Biochemist: What is the most distinctive residue of this site?

Structural biologist: A phenylalanine on a target strand, touched by several binder side chains. The target is an Arcadin 1 domain-containing protein from Thermoprotei. However believable, the structures and binding effects here are all computed, not measured.

Biochemist: The target sequence is MVNVFQVELIGEARIQRIMLNMAQIRLSPEDLSNPVSFQIALSRIYENLMKALEGGIKYTYVAEVRFKDSLGNQVVFAVDLGDKIPATPSERLKARISIEFYEEDEELSK

The starting 64-residue minibinder is SSLTIAIRASADGAEAIIRLDGEEVEVVSADLDPSARPNEVVITLFFRRNGKRYMLRITVRFLA

Predicted structure:
């Protein structure tokens, strides 16, 4: 990998604890397309909820990071930290954000 | 020009969406580096644009 550029910025980070069980409910257009597909989707959702209740409520930590790029546009991203949370008790923090951009050679470039 | 990055957790890992000038680029993978310092998070994103592969490394150091 060859480094193309690097920039450092000051932004904000918000770390929150989020219940994982609430993020597992999904329906697709295909799930809604006919009664059989819908019934299968409902059974899947019910099974997921029952499994979640058996295991108790599960949590993860998410960092929401905000900064402005060099043109003044806001960049926002959220990262699931799992149990790899930094040793900080604060919910809202300033953050130093370093962005490194690399170009990767293809495997067959030689 | 605008750059939008969204990284969301899923049951099977990380999901990332990168848009450059409103166009979504192909994200190959997104990963969280467990070897980061205690007050840092290091995110590695691989994506492809115009047939070439690229990597972004984003280091977020939380300030007290």
């Amino acid at each position: 990998m060859v480094n193309v550029f690097q920039v450092e910025l000051i932004g904000e980070a918000r770390i929150q604890r989020i219940m994982l069980n609430m993020a597992q409910i999904r329906l697709s257009p295909e799930d809604l397309s006919n009664p059989v597909s819908f019934q299968i989707a409902l059974s899947r959702i019910y099974e997921n909820l029952m499994k979640a209740l058996e295991g108790g409520i599960k949590y993860t930590y998410v960092a929401e990071v905000r900064f402005k790029d060099s043109l003044g546009n806001q960049v926002v991203f959220a990262v699931d930290l799992g149990d790899k949370i930094p040793a900080t008790p604060s919910e809202r923090l300033k953050a130093r954000i370093s962005i490194e951009f690399y170009e990767e050679d293809e495997e067959l470039s030689k | 020009s605008s750059l939008t990055i969204a990284i969301r957790a899923s049951a099977d890992g990380a999901e990332a969406i990168i848009r450059l000038d409103g166009e979504e680029v192909e994200v190959v993978s997104a990963d969280l580096d467990p070897s980061a310092r205690p007050n840092e998070v290091v995110i590695t994103l691989f994506f492809r644009r115009n047939g070439k592969r690229y990597m972004l490394r984003i280091t977020v150091r939380f300030l007290a």

The first round makes the binder replacements p.Arg57Tyr/p.Phe62Trp. What do the original residues touch?

Structural biologist: Arg57 forms a salt bridge with target Glu100, and Phe62 nestles among target Ala13, Ile15, Ala63, Pro86 and Leu93. The pair is predicted to be harmless, so the starting design remains the incumbent, our best so far. Tyr57 loses the bridge but keeps the backbone hydrogen bond, while Trp62 shifts toward target Leu81 and Ala95, perhaps trading one hydrophobic contact for another.

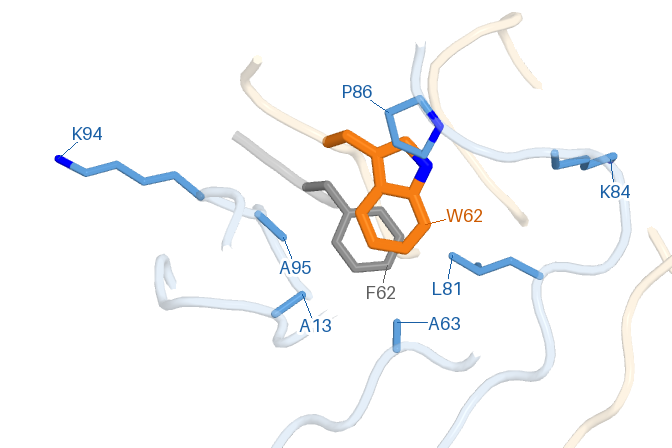
Close-up of p.Phe62Trp near Ala63, Leu81, Pro86 and Ala95, with the old side chain gray, the new one orange and target residues blue. These views use one predicted model apiece and draw its polar contacts as dashes; a bond that most other predictions lack is treated as absent in the text.

Biochemist: What about p.Leu32Ala/p.Arg53Phe?

Structural biologist: Leu32 only grazes target Val79, Asp80 and Leu81; Arg53 lies against target Glu104, bonded backbone to backbone. Predicted affinity holds level. Ala32 loses touch, but Phe53 retains the backbone pairing, which probably matters more than the charge.

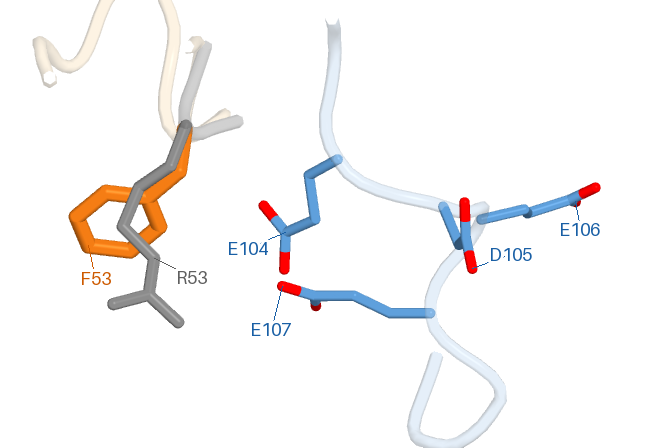
The replacement p.Arg53Phe beside target Glu104 and Glu106.

Biochemist: And p.Glu40Val/p.Arg57Thr?

Structural biologist: Glu40 has no lasting target contact, and Arg57 has its bridge to target Glu100. The variant comes out even in the prediction. Thr57 keeps only the backbone bond, again suggesting that this bridge is dispensable, though a new one from binder Arg53 to target Glu104 may compensate.

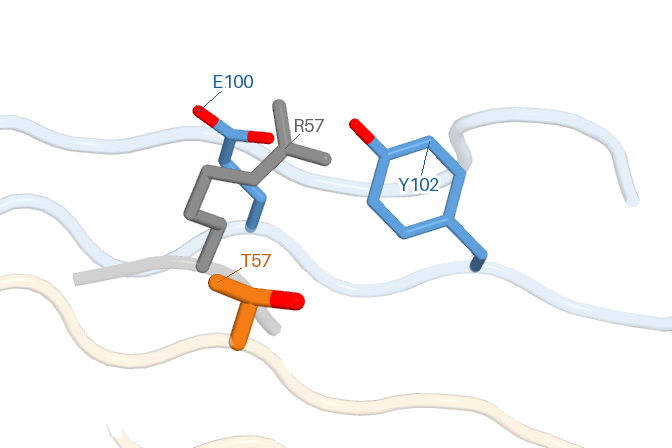
The replacement p.Arg57Thr with target Glu100 and Tyr102.

Biochemist: How does p.Ser1Gly/p.Pro38Arg fare?

Structural biologist: Ser1 makes a backbone hydrogen bond to target Asn73, while Pro38 has no regular partner. Predicted affinity is essentially unchanged. Neither new residue engages the target, so that terminal bond seems to contribute little.

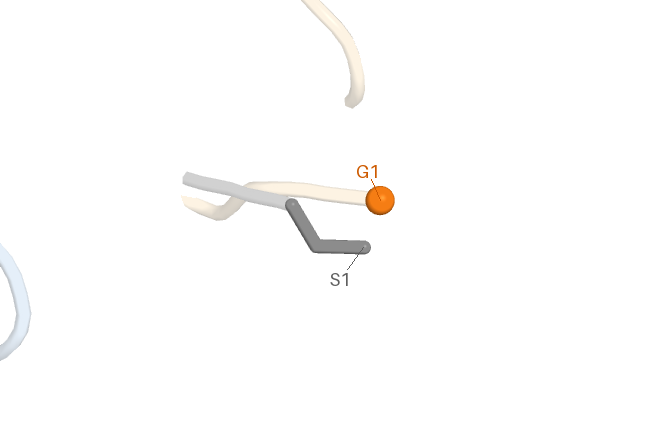
The replacement p.Ser1Gly, with the old binder overlaid on the new pose and no target residue near enough to draw.

Biochemist: Next comes p.Ala9Ser/p.Met55Lys.

Structural biologist: Ala9 rests on target Asp80; Met55 touches target Met1 and pairs with Tyr102. These replacements are predicted to be harmless. Ser9 merely brushes Asp80, and Lys55 preserves methionine's contacts, presumably through its long aliphatic stem.

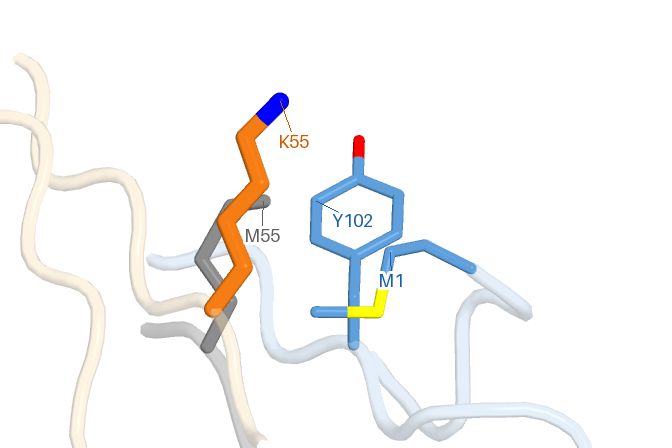
The replacement p.Met55Lys between target Met1 and Tyr102.

Biochemist: What happens with p.Leu32Met/p.Leu63Phe?

Structural biologist: Leu32 is marginal, and Leu63 leans on target Lys94 and Ala95. The design is predicted to bind about as tightly, so the start is still the incumbent. Met32 reaches target Val79, and Phe63 swaps Ala95 for Arg96, apparently an even exchange.

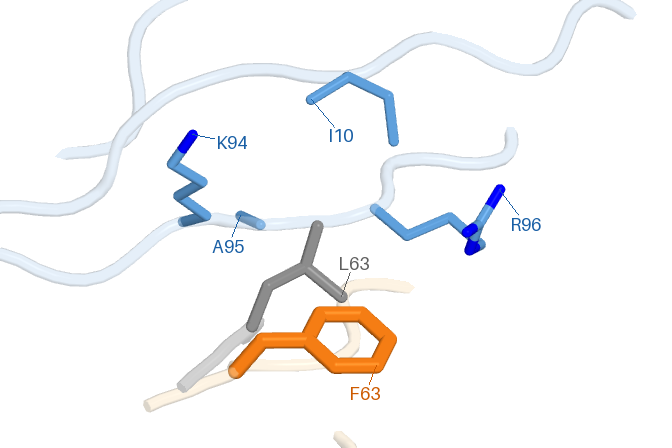
The replacement p.Leu63Phe near target Lys94, Ala95 and Arg96.

Biochemist: And p.Thr4Ile/p.Ala9Pro?

Structural biologist: Thr4 makes no consistent contact, while Ala9 sits against target Asp80. Predicted affinity rises, and this becomes the incumbent. Ile4 skims target Val76 and Pro9 stays on Asp80, but binder Leu3 now pairs its backbone with target Gln74 and Val76 and touches Val75. Better pairing of the binder's first strand is a likely reason, although neither replacement can be credited alone.

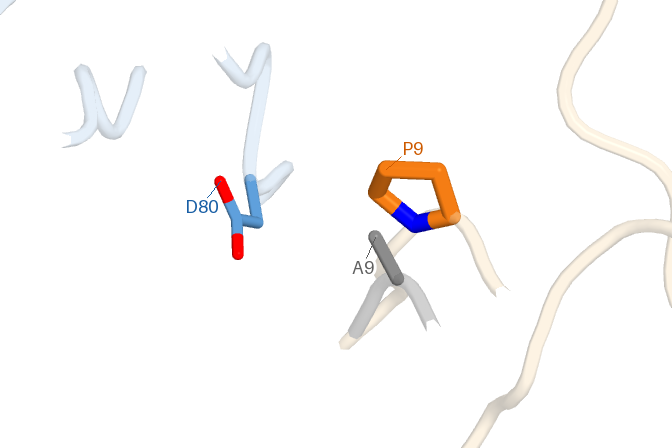
The replacement p.Ala9Pro beside target Asp80, with the old binder overlaid on the new pose.

Biochemist: On that background, what does p.Arg53Trp/p.Phe62Met do?

Structural biologist: Arg53 pairs with target Glu104, and Phe62 occupies its hydrophobic pocket. The combination is predicted to destabilize the complex and is dropped. Trp53 keeps the pairing, but Met62 loses target Ala13 and Ala63. A thinner side chain may underfill the pocket, though tryptophan could share the blame.

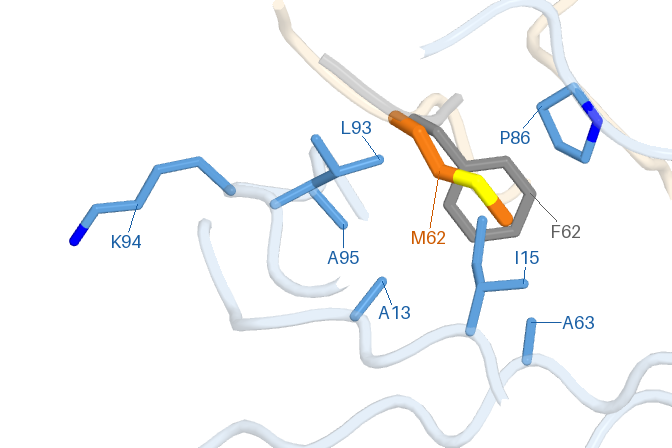
The replacement p.Phe62Met among target Ala13, Ile15, Ala63, Pro86 and Leu93.

Biochemist: What about p.Arg61His/p.Phe62Tyr?

Structural biologist: Arg61 pairs its backbone with target Arg96, next to Phe62 in the pocket. This variant comes out behind in the prediction. His61 preserves the pairing, while Tyr62 exchanges target Ile15 for Leu81. The hydroxyl may suit these nonpolar surroundings poorly, but its effect cannot be separated from histidine's.

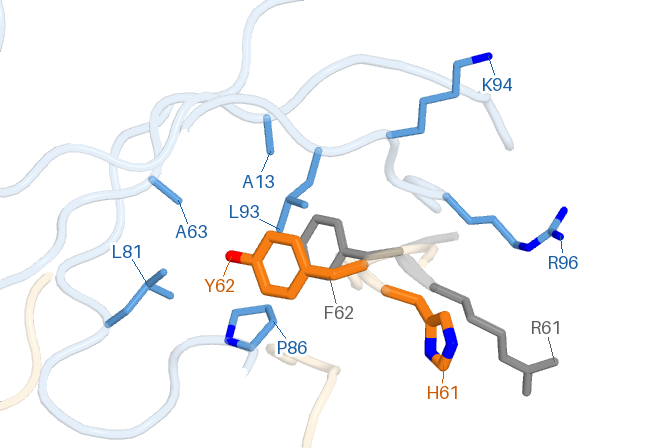
The replacements p.Arg61His/p.Phe62Tyr with target Ala13, Leu81, Leu93 and Arg96.

Biochemist: And p.Ile5Val/p.Pro34Ile?

Structural biologist: Ile5 touches target Phe77, the phenylalanine I mentioned, and pairs with Val76 and Ala78; Pro34 contacts target Lys84. The design is predicted to bind more tightly and takes over as incumbent. Val5 keeps isoleucine's contacts, and Ile34 adds target Leu81. Extra hydrophobic coverage could explain the gain, as could two strand-favoring, beta-branched residues.

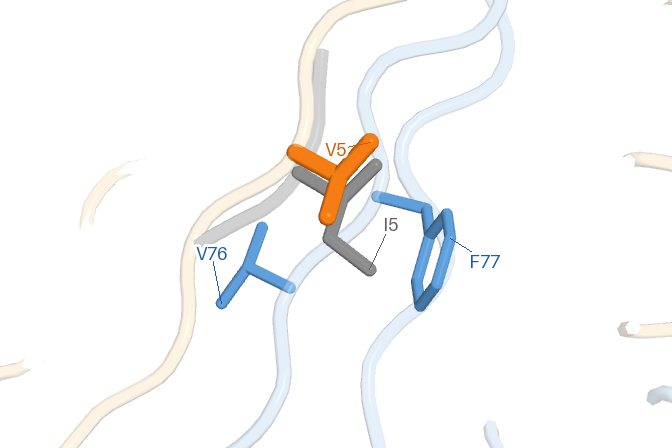
The replacement p.Ile5Val against target Val76 and Phe77.

Biochemist: How does p.Leu32Lys/p.Ile43Met compare?

Structural biologist: Leu32 now rests on target Val79, and Ile43 on target Phe77. Predicted affinity falls, so the incumbent stays. Lys32 gains a salt bridge to target Asp80 and Met43 adds Val79, yet binder Leu3 loses Gln74 and Val75. The new bridge may not repay a loosened strand and a charge beside a hydrophobic patch.

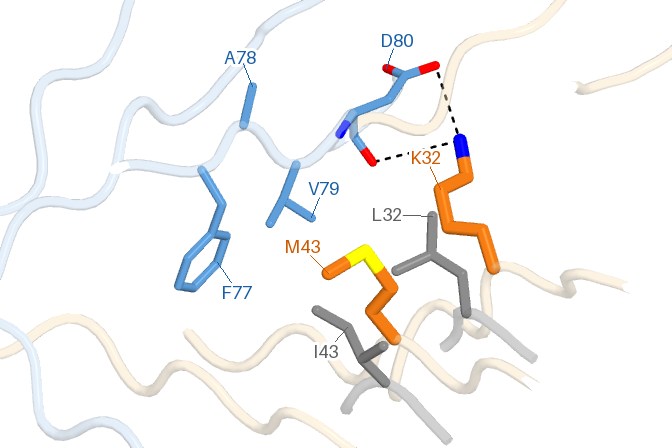
The replacements p.Leu32Lys/p.Ile43Met along target Phe77, Val79 and Asp80.

Biochemist: What of p.Ser2His/p.Ile7Lys?

Structural biologist: Ser2 hardly reaches target Gln74. Ile7 covers target Val79 and forms backbone bonds with Ala78 and Asp80. The pair is predicted to be very harmful and is discarded. His2 finds target Leu71, but Lys7 loses both bonds and Val79, and binder Leu3 loosens too. Charge at a hydrophobic position probably disrupts the strand pairing.

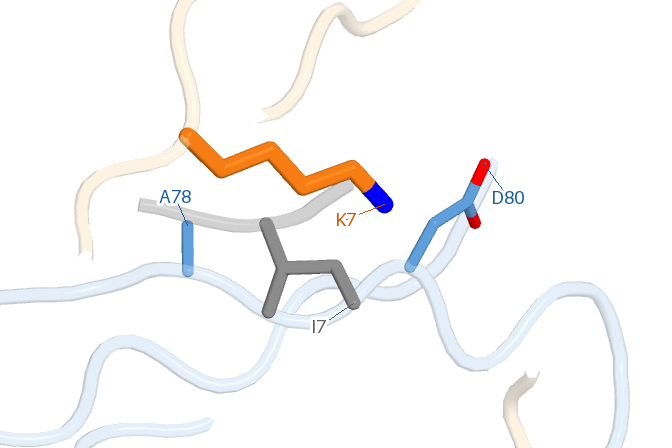
The replacement p.Ile7Lys near target Ala78 and Asp80, with the old binder overlaid on the new pose.

Biochemist: And p.Ala36Pro/p.Lys52Arg?

Structural biologist: Ala36 has no stable partner; Lys52 forms a salt bridge with target Glu103. Predicted affinity stays about the same. Pro36 remains uninvolved, while Arg52 keeps the bridge and adds another to target Glu106. Such peripheral charge pairs may be worth little in water.

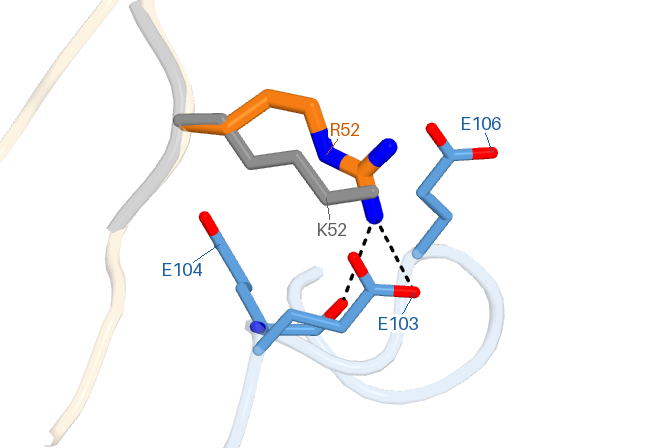
The replacement p.Lys52Arg facing target Glu103, Glu104 and Glu106.

Biochemist: What if that arginine comes as p.Ser2Val/p.Lys52Arg?

Structural biologist: The starting points are again Ser2, skimming target Gln74, and Lys52, bridging to target Glu103. The prediction is a tie, leaving the incumbent in place. Val2 settles against Gln74 and Arg52 holds Glu103, so either positive residue seems adequate at 52.

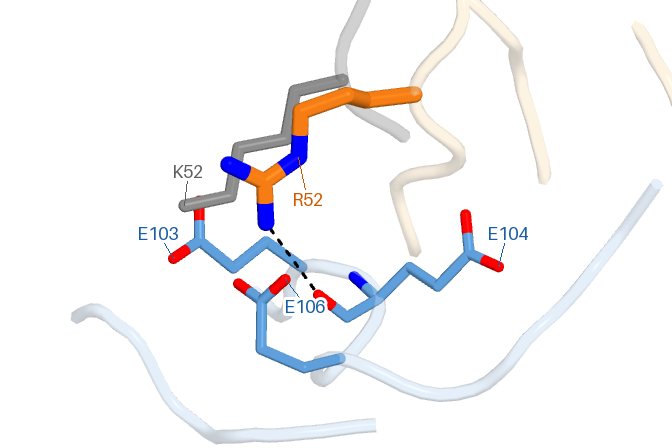
The replacement p.Lys52Arg in this variant, with target Glu103, Glu104 and Glu106.

Biochemist: How about p.Ser2Lys/p.Leu45Arg?

Structural biologist: Both old residues make only glancing contact, Ser2 with target Gln74 and Leu45 with target Phe77. The variant is predicted to bind far more weakly and is set aside. Neither new residue holds on to the target, and binder Leu3 loses Gln74 and Val75. Arginine may disturb the hydrophobic face around Phe77, but the contacts do not fully explain so large a drop.

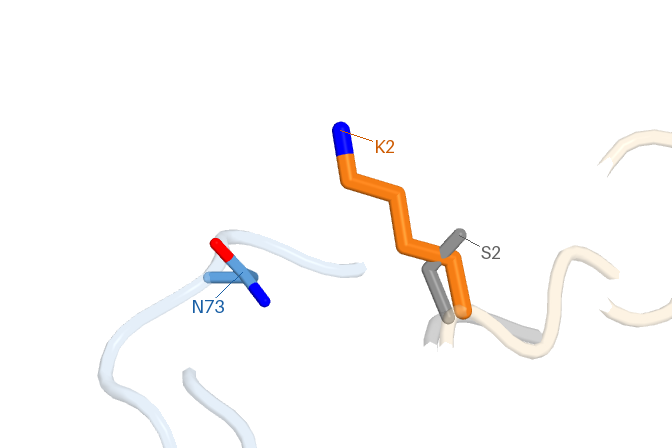
The replacement p.Ser2Lys near target Asn73, with the old binder overlaid on the new pose.

Biochemist: And p.Asn39Phe/p.Arg61Glu?

Structural biologist: Asn39, in a loop, hydrogen-bonds to the backbone of target Ala87; Arg61 pairs with target Arg96, which carries the same charge. Together the replacements are predicted to stabilize the complex, giving a new incumbent. Phe39 gives up that hydrogen bond and nestles among target Ile15, Leu81, Ile85, Pro86 and Thr88, while Glu61 adds a salt bridge to Arg96. Hydrophobic burial and complementary charge could both contribute.

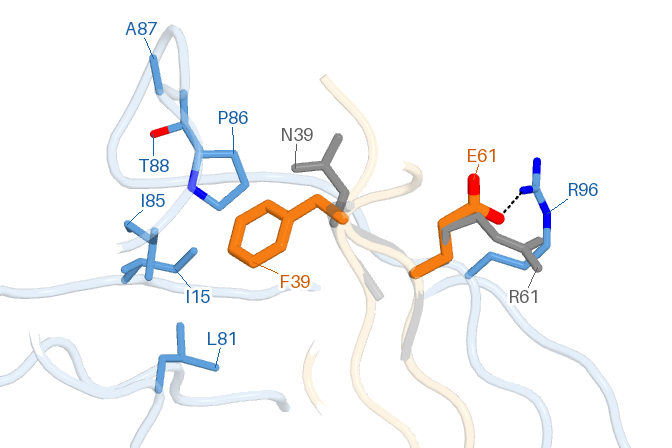
The replacements p.Asn39Phe/p.Arg61Glu with target Ile15, Leu81, Ile85, Pro86, Thr88 and Arg96.

Biochemist: Which design is best overall?

Structural biologist: That one, carrying p.Thr4Ile/p.Ile5Val/p.Ala9Pro/p.Pro34Ile/p.Asn39Phe/p.Arg61Glu. It comes out far ahead of the start in the prediction, with a confidently modelled interface.

Its sequence is SSLIVAIRPSADGAEAIIRLDGEEVEVVSADLDISARPFEVVITLFFRRNGKRYMLRITVEFLA

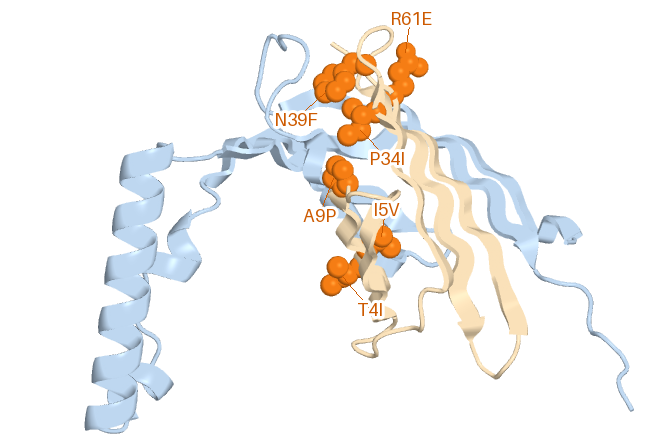
The whole final complex, with the target pale blue, the binder pale orange and the changed side chains as orange spheres.

Biochemist: So what does this target want from a binder?

Structural biologist: The predictions favor backbone pairing along two target strands: binder residues 3 to 7 with Gln74 through Asp80, and 53 to 63 with Glu104 back to Lys94. Between them, they favor aliphatic side chains at binder positions 5, 7, 43 and 58 over target Phe77 and Val79, with Phe47, Tyr54 and Leu56 covering target Phe101. Binder Ile34 and Phe39 suit the patch around target Leu81, phenylalanine or tryptophan fits at 62, and glutamate at 61 complements target Arg96. Binder positions 55 and 57 appear tolerant.

Because the replacements come in pairs, individual effects remain inferences. Still, the predictions argue against positive charges at binder positions 7, 32 and 45, methionine or tyrosine at 62, and changes that loosen the first strand.